The target was a protein containing a MarR-type helix-turn-helix domain, a fold common among bacterial transcriptional regulators. Its site was mostly helical, with a patch of aromatic and small hydrophobic side chains, several arginines around it, and a short loop at the N-terminus.

Target sequence: MRRDARGRAWETYFVTTARLTNAIEAALKAECHVTQPEYNVLLQVARAGDEGIRPSALAHEVVFSPSRLTHTVNRLVSRGYVERTTCVGDGRGGLILMTDAGKKFFEKAADVHREVVREIVLNDLSVEEITVLNEVFGRIARRIDDHMA

The starting design was a 93-residue minibinder: GLSPADQELKAEMIELYEEIAEKLAEIAESEDESDERDDLYDKGQDMLQTLSQLLAMRFGDEDEDEDEDEDEAESRELIRDLLRQYRDNFINQ

Predicted structure:
Amino acid sequence: MRRDARGRAWETYFVTTARLTNAIEAALKAECHVTQPEYNVLLQVARAGDEGIRPSALAHEVVFSPSRLTHTVNRLVSRGYVERTTCVGDGRGGLILMTDAGKKFFEKAADVHREVVREIVLNDLSVEEITVLNEVFGRIARRIDDHMA
Amino acid sequence: GLSPADQELKAEMIELYEEIAEKLAEIAESEDESDERDDLYDKGQDMLQTLSQLLAMRFGDEDEDEDEDEDEAESRELIRDLLRQYRDNFINQ
């Protein structure tokens, strides 16, 4: 089968996003001593707010296996950034919540993340390129919703 | 078949895949239980998954008709940039 421009575009996207992920993680590690998986977990816990988030919902949001989520959350608990509540009843399950220290840490990490994305991805895009990006990924998002239905 | 340039790239990718897999085996057998060890192991696993998908995507068809042009040369350079990044960040660290 001959590779065409569409196949090359998909490969470029795949390779470039892998490289971008590495660059973001390098910045987060250098500036904040946090990995991108840890950052992504903190982001979802922050979005859940004071109500917290169940471990199964969190694993779904970050697309982690239960084992990987458990290890990542344990590291964040030991660093003092998140905590687990206990549930009334059998003492299992509960919510994962951001601590005050975690909120301050996440705000700093979010600033680092935002600046790296601005510098690498956003600063050099034209208005036309931004428009195309929104249109293309908007269509993709709708197609994902249709495929998953 | 594959062009000589694609044969060389494929061999480079397989070699790096095997080097990462070997380092992961070493990490898995170590007694290091630190957060840094866990992060390094997860990183290597993600790299293996990415290389596996890319190998299948680019070289999955056994018999390809290829037109060599500047776009193909550029695509190979992009992949080599990823390989260098992986080697620097995981193997040579």

Every structure and binding outcome described here was predicted by computation, and none was measured.

In the starting model, T50, Q53, L54 and M57 of the binder's helix 2 gathered around target F14, while L82 of helix 3 lay against target V15, A18 and R19. Acidic binder residues paired with the surrounding arginines. Each candidate was made from the best design so far, called the template, and compared with it.

The first candidate, D35S with D63E, left predicted affinity about the same. In helix 2, D35 had rested against target R75, and the serine hydrogen-bonded to that arginine while also touching target H71. In the binder's loop, D63 had shared a backbone hydrogen bond with target M1, which the glutamate only grazed. Neither substitution was kept.

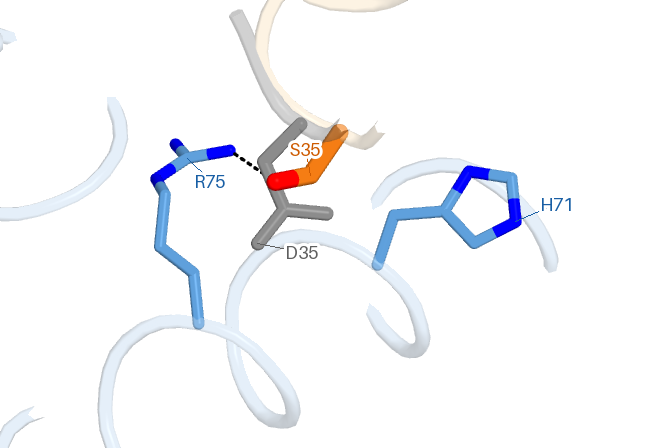
D35S beside target H71 and R75, with the old binder laid onto the new pose, the old side chain in gray, the new one in orange and target residues in blue. In every panel, a dashed line is a polar contact in that particular model; only those that persist from model to model count as bonds in the text.

With L54Y and Y86N, predicted affinity fell sharply. Binder L54 had nestled against target E11, F14 and V15, and the tyrosine kept these neighbors and added a hydrogen bond to E11. In helix 3, Y86 had only brushed target A18 and N22, whereas the asparagine hydrogen-bonded to N22. These apparent gains do not explain the loss. Tyrosine may have been too bulky for the leucine's place, but neither substitution was tested alone.

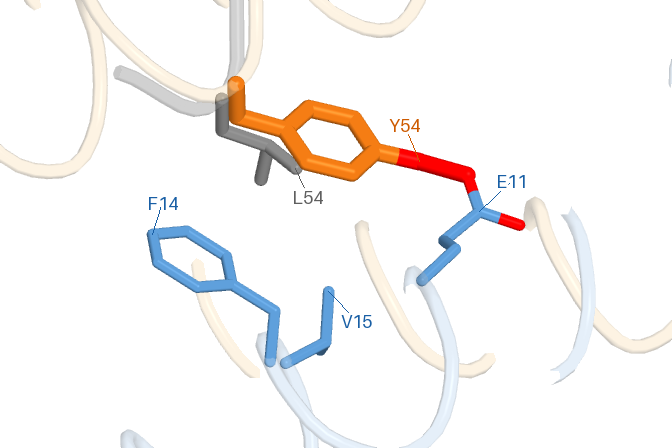
L54Y with target E11, F14 and V15.

The candidate carrying M57Q and L78I underperformed the template in silico by a wide margin. Binder M57 had spanned target W10, E11 and F14, but glutamine retained only W10, and binder L54 lost its contact with E11. In helix 3, isoleucine settled against target V15, which L78 had only skimmed. Putting a polar amide on the aromatic patch was the likelier cause, although a β-branched residue in a helix could have contributed.

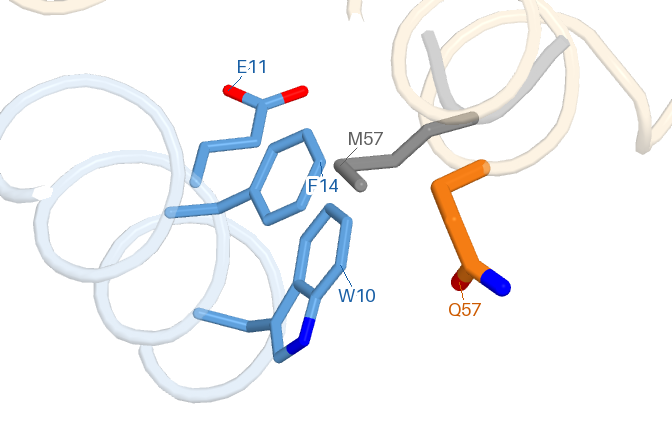
M57Q with target W10, E11 and F14.

Pairing E64K with D71Q made no appreciable difference to predicted affinity. The lysine gave up the faint contact between binder loop residue E64 and target M1. In helix 3, glutamine stayed against target R8, with a hydrogen bond replacing the salt bridge of D71. A charge at position 71 therefore seemed dispensable, and the template stayed as it was.

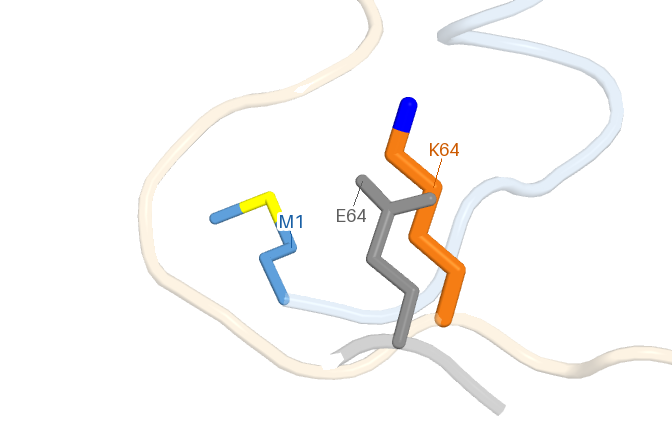
E64K with target M1.

D35A and D67S together also performed about as well as the template in silico. The alanine touched target H71 where D35 had touched R75, and the serine lost the salt bridge from the binder's loop to target R2. An exposed ion pair between loops may be worth little, since water competes for both charges.

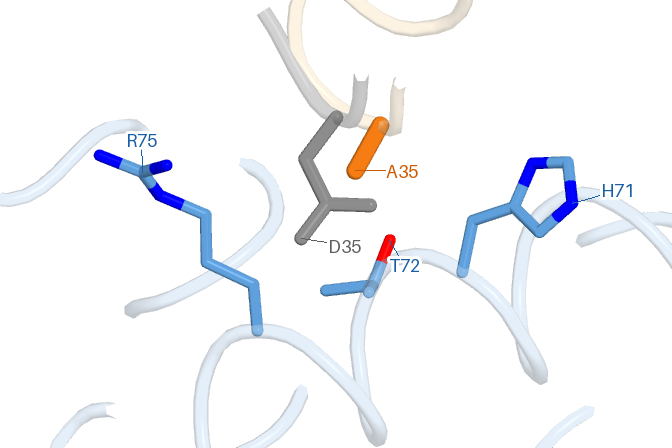
D35A with target H71, T72 and R75, the old binder laid onto the new pose.

The single substitution Q85H lowered predicted affinity. In helix 3, Q85 had lain along target R19 and N22 and hydrogen-bonded to N22. Histidine preserved the interactions with N22 but not the contact with R19, and binder L82 came away from target A18. The rigid ring probably fitted this stretch of helix less well than the flexible glutamine.

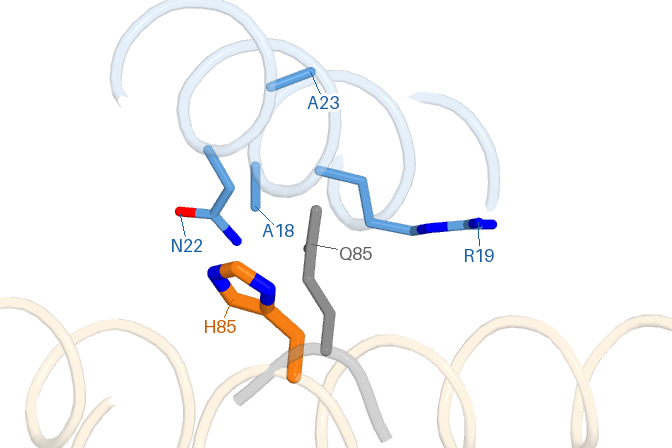
Q85H with target A18, R19, N22 and A23.

L82K, also made alone, brought a steep fall in predicted affinity. The binder's leucine had covered target V15, A18 and R19. The lysine variant could not be placed reliably, so its contacts are unknown. A positive charge would plausibly be unwelcome on hydrophobic side chains and beside an arginine.

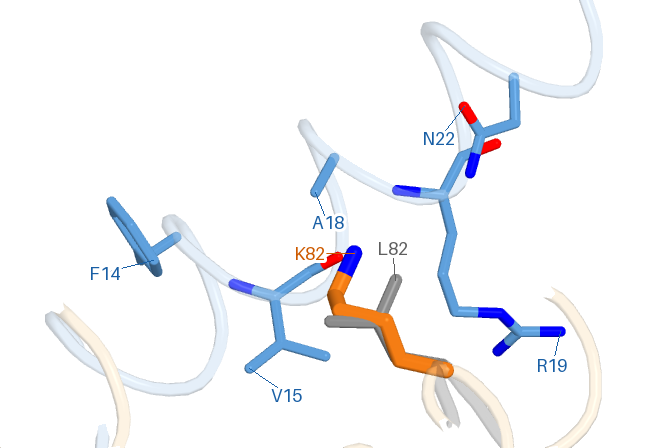
L82K with target F14, V15, A18, R19 and N22, the variant laid onto the earlier design's pose.

Predicted affinity held steady with D71E. Like the aspartate, the longer glutamate lay against target R8 and formed a salt bridge with it, suggesting that either length could reach. The starting design remained the template.

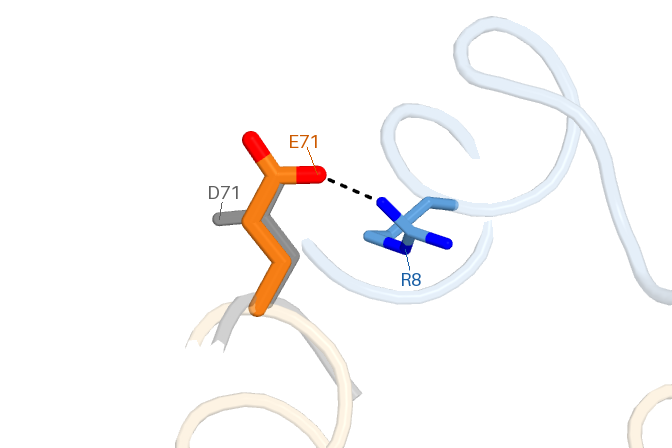
D71E with target R8.

The candidate combining D38L and T50I outperformed the template in silico. Both positions lay in helix 2. D38 had made no lasting contact with the target, whereas leucine rested on target H71. Isoleucine sat against target F14 as T50 had, with similar branching but hydrocarbon in place of the hydroxyl. Both changes offered nonpolar surface to a ring, which may explain the gain, though their shares cannot be separated. This candidate became the template.

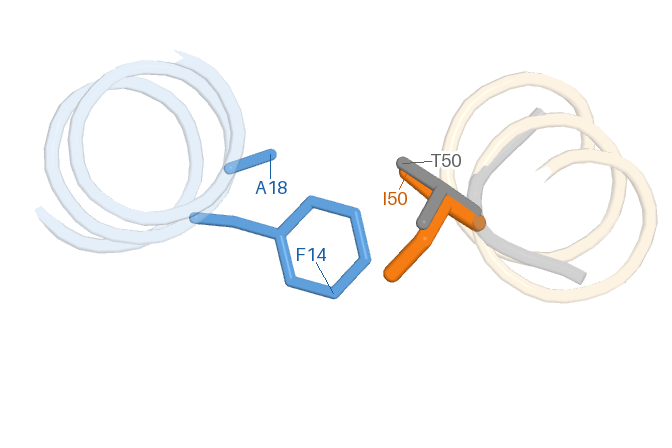
T50I with target F14 and A18.

When D42G and E72D were added, predicted affinity fell. In helix 2, D42 had formed a salt bridge with target R68 and a hydrogen bond with target H71, while glycine scarcely reached R68. In helix 3, the shorter aspartate kept the salt bridges of E72 to target R3 and R8 but lost R2. The missing side chain at 42, glycine's tendency to loosen helices and the reduced reach at 72 were all possible causes.

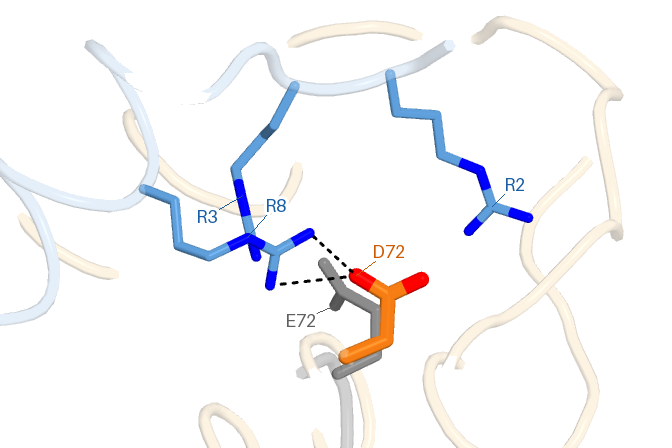
E72D with target R2, R3 and R8.

R58T with L82M underperformed heavily in silico. Threonine in helix 2 replaced the salt bridge from R58 to target E11 with a hydrogen bond, though it also removed a positive charge near target R3. Methionine kept the contacts of L82 with target V15 and R19 but not A18. Elsewhere, binder L54 parted from target E11, and binder E72 lost its salt bridges to target R2 and R8. The spread of these losses suggested a wider disturbance, which either substitution could have caused.

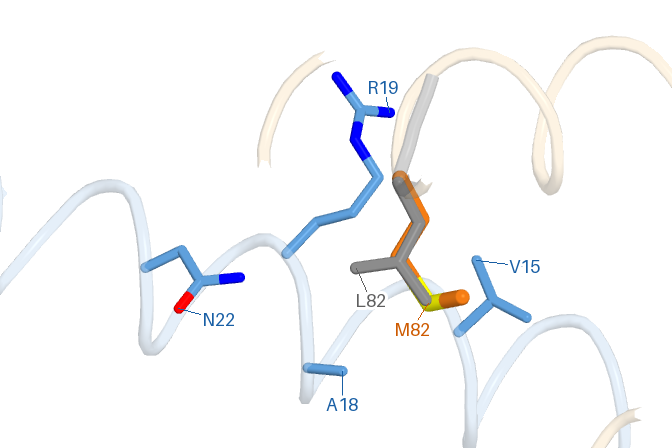
L82M with target V15, A18, R19 and N22.

D71E was then tried on the template containing L38 and I50, and predicted affinity was essentially unchanged. Here D71 had touched target R8 without a salt bridge, and glutamate supplied one. Binder D61 also engaged target M1, but binder E72 lost its pairing with target R2, and binder S75 its hydrogen bond to target E11. These polar exchanges may have cancelled out, and the substitution was not retained.

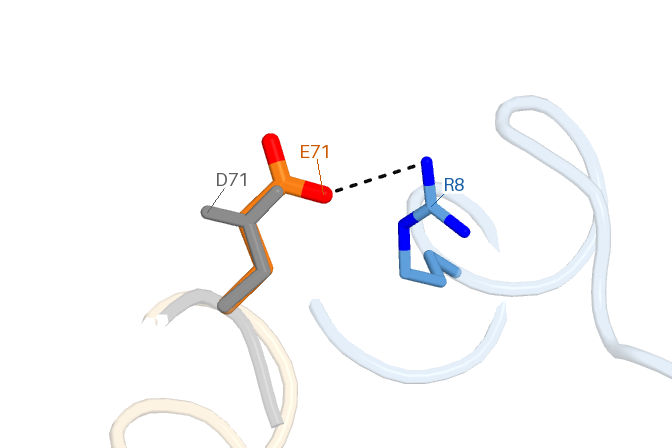
D71E shown with target R8.

A candidate bearing E64L and D67N came out level with the template in silico. In the binder's loop, leucine lay against target M1 where E64 had lain against R2, and asparagine, like D67, only grazed R2. Binder E36 gained a salt bridge to target R75 as E72 lost the one to R2. Loop contacts again seemed to matter little, and the template stood.

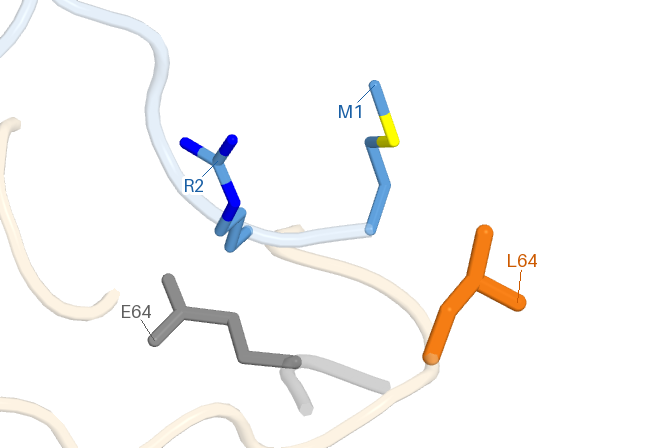
E64L with target M1 and R2.

With D42Y alone, predicted affinity rose. The binder gave up the aspartate's salt bridge to target R68 and its hydrogen bond to target H71, and the tyrosine lay against both residues instead. An aromatic ring offers a broad face to guanidinium and imidazole groups and costs less to remove from water than a carboxylate, which may have outweighed the lost bonds. Set beside the glycine candidate, this suggested that side-chain contact mattered more than charge at position 42. D42Y joined the template.

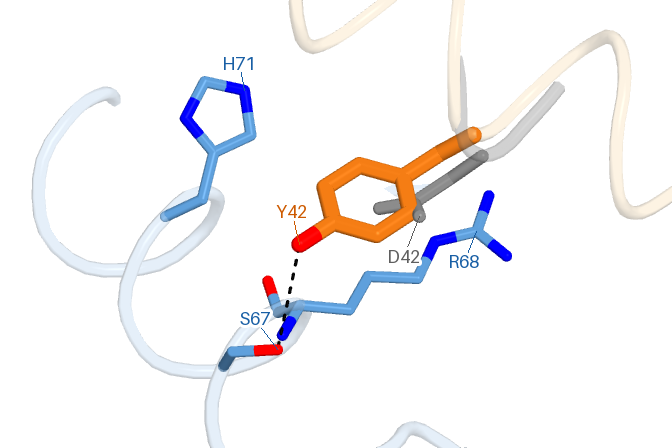
D42Y with target S67, R68 and H71.

E77R left predicted affinity about where it was. Neither glutamate nor arginine at this helix 3 position made sustained contact with the target, which probably explains why reversing the charge was tolerated. It was not carried forward.

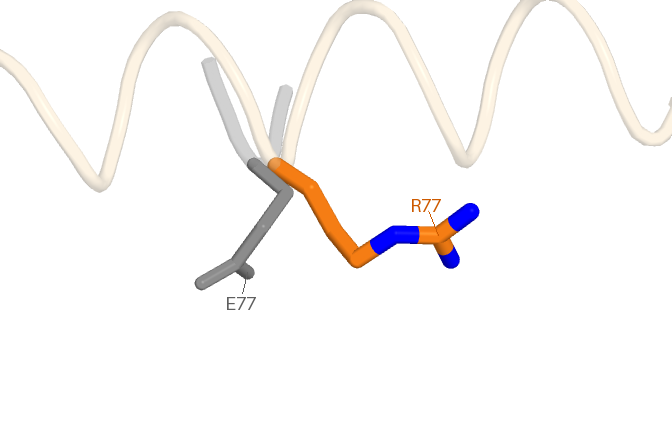
E77R, with no target residue near enough to be drawn.

The best design overall carried D38L, D42Y and T50I. It far outperformed the starting design in silico, and its interface was predicted with confidence.

Final sequence: GLSPADQELKAEMIELYEEIAEKLAEIAESEDESDERLDLYYKGQDMLQILSQLLAMRFGDEDEDEDEDEDEAESRELIRDLLRQYRDNFINQ

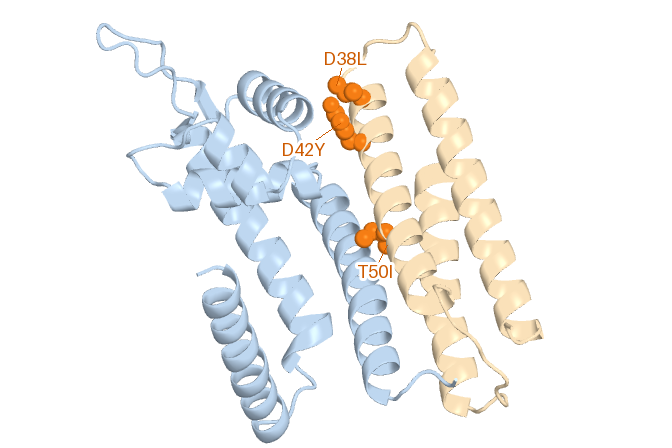
The whole final complex, with the target in pale blue, the binder in pale orange and the side chains that differ from the start as orange spheres.

Overall, the predictions favored a binder with a hydrophobic center: I50, L54 and M57 around target F14, and L82 across target V15, A18 and R19. Beside that center they favored glutamine over histidine at binder position 85, and the best design retained R58 opposite target E11. Near target R68 and H71 they preferred tyrosine to aspartate at binder position 42, along with leucine at 38, whose benefit was seen only together with I50. An acidic rim completed the modelled interface, with binder D35 and D39 on target R75, D46 on R68, E72 on R3 and R8, and D81 on R19, although D39, D46 and D81 were never varied.

The predictions most directly disfavored lysine at binder position 82 and histidine at 85. L54Y, M57Q, R58T, L82M, D42G and E72D also call for caution, but each underperformed only as part of a pair. Substitutions at 35, 71, 77 and in the binder's loop made little difference. What raised predicted affinity on this arginine-rich site was nonpolar and aromatic surface along helix 2, added while the existing hydrophobic center stayed in place.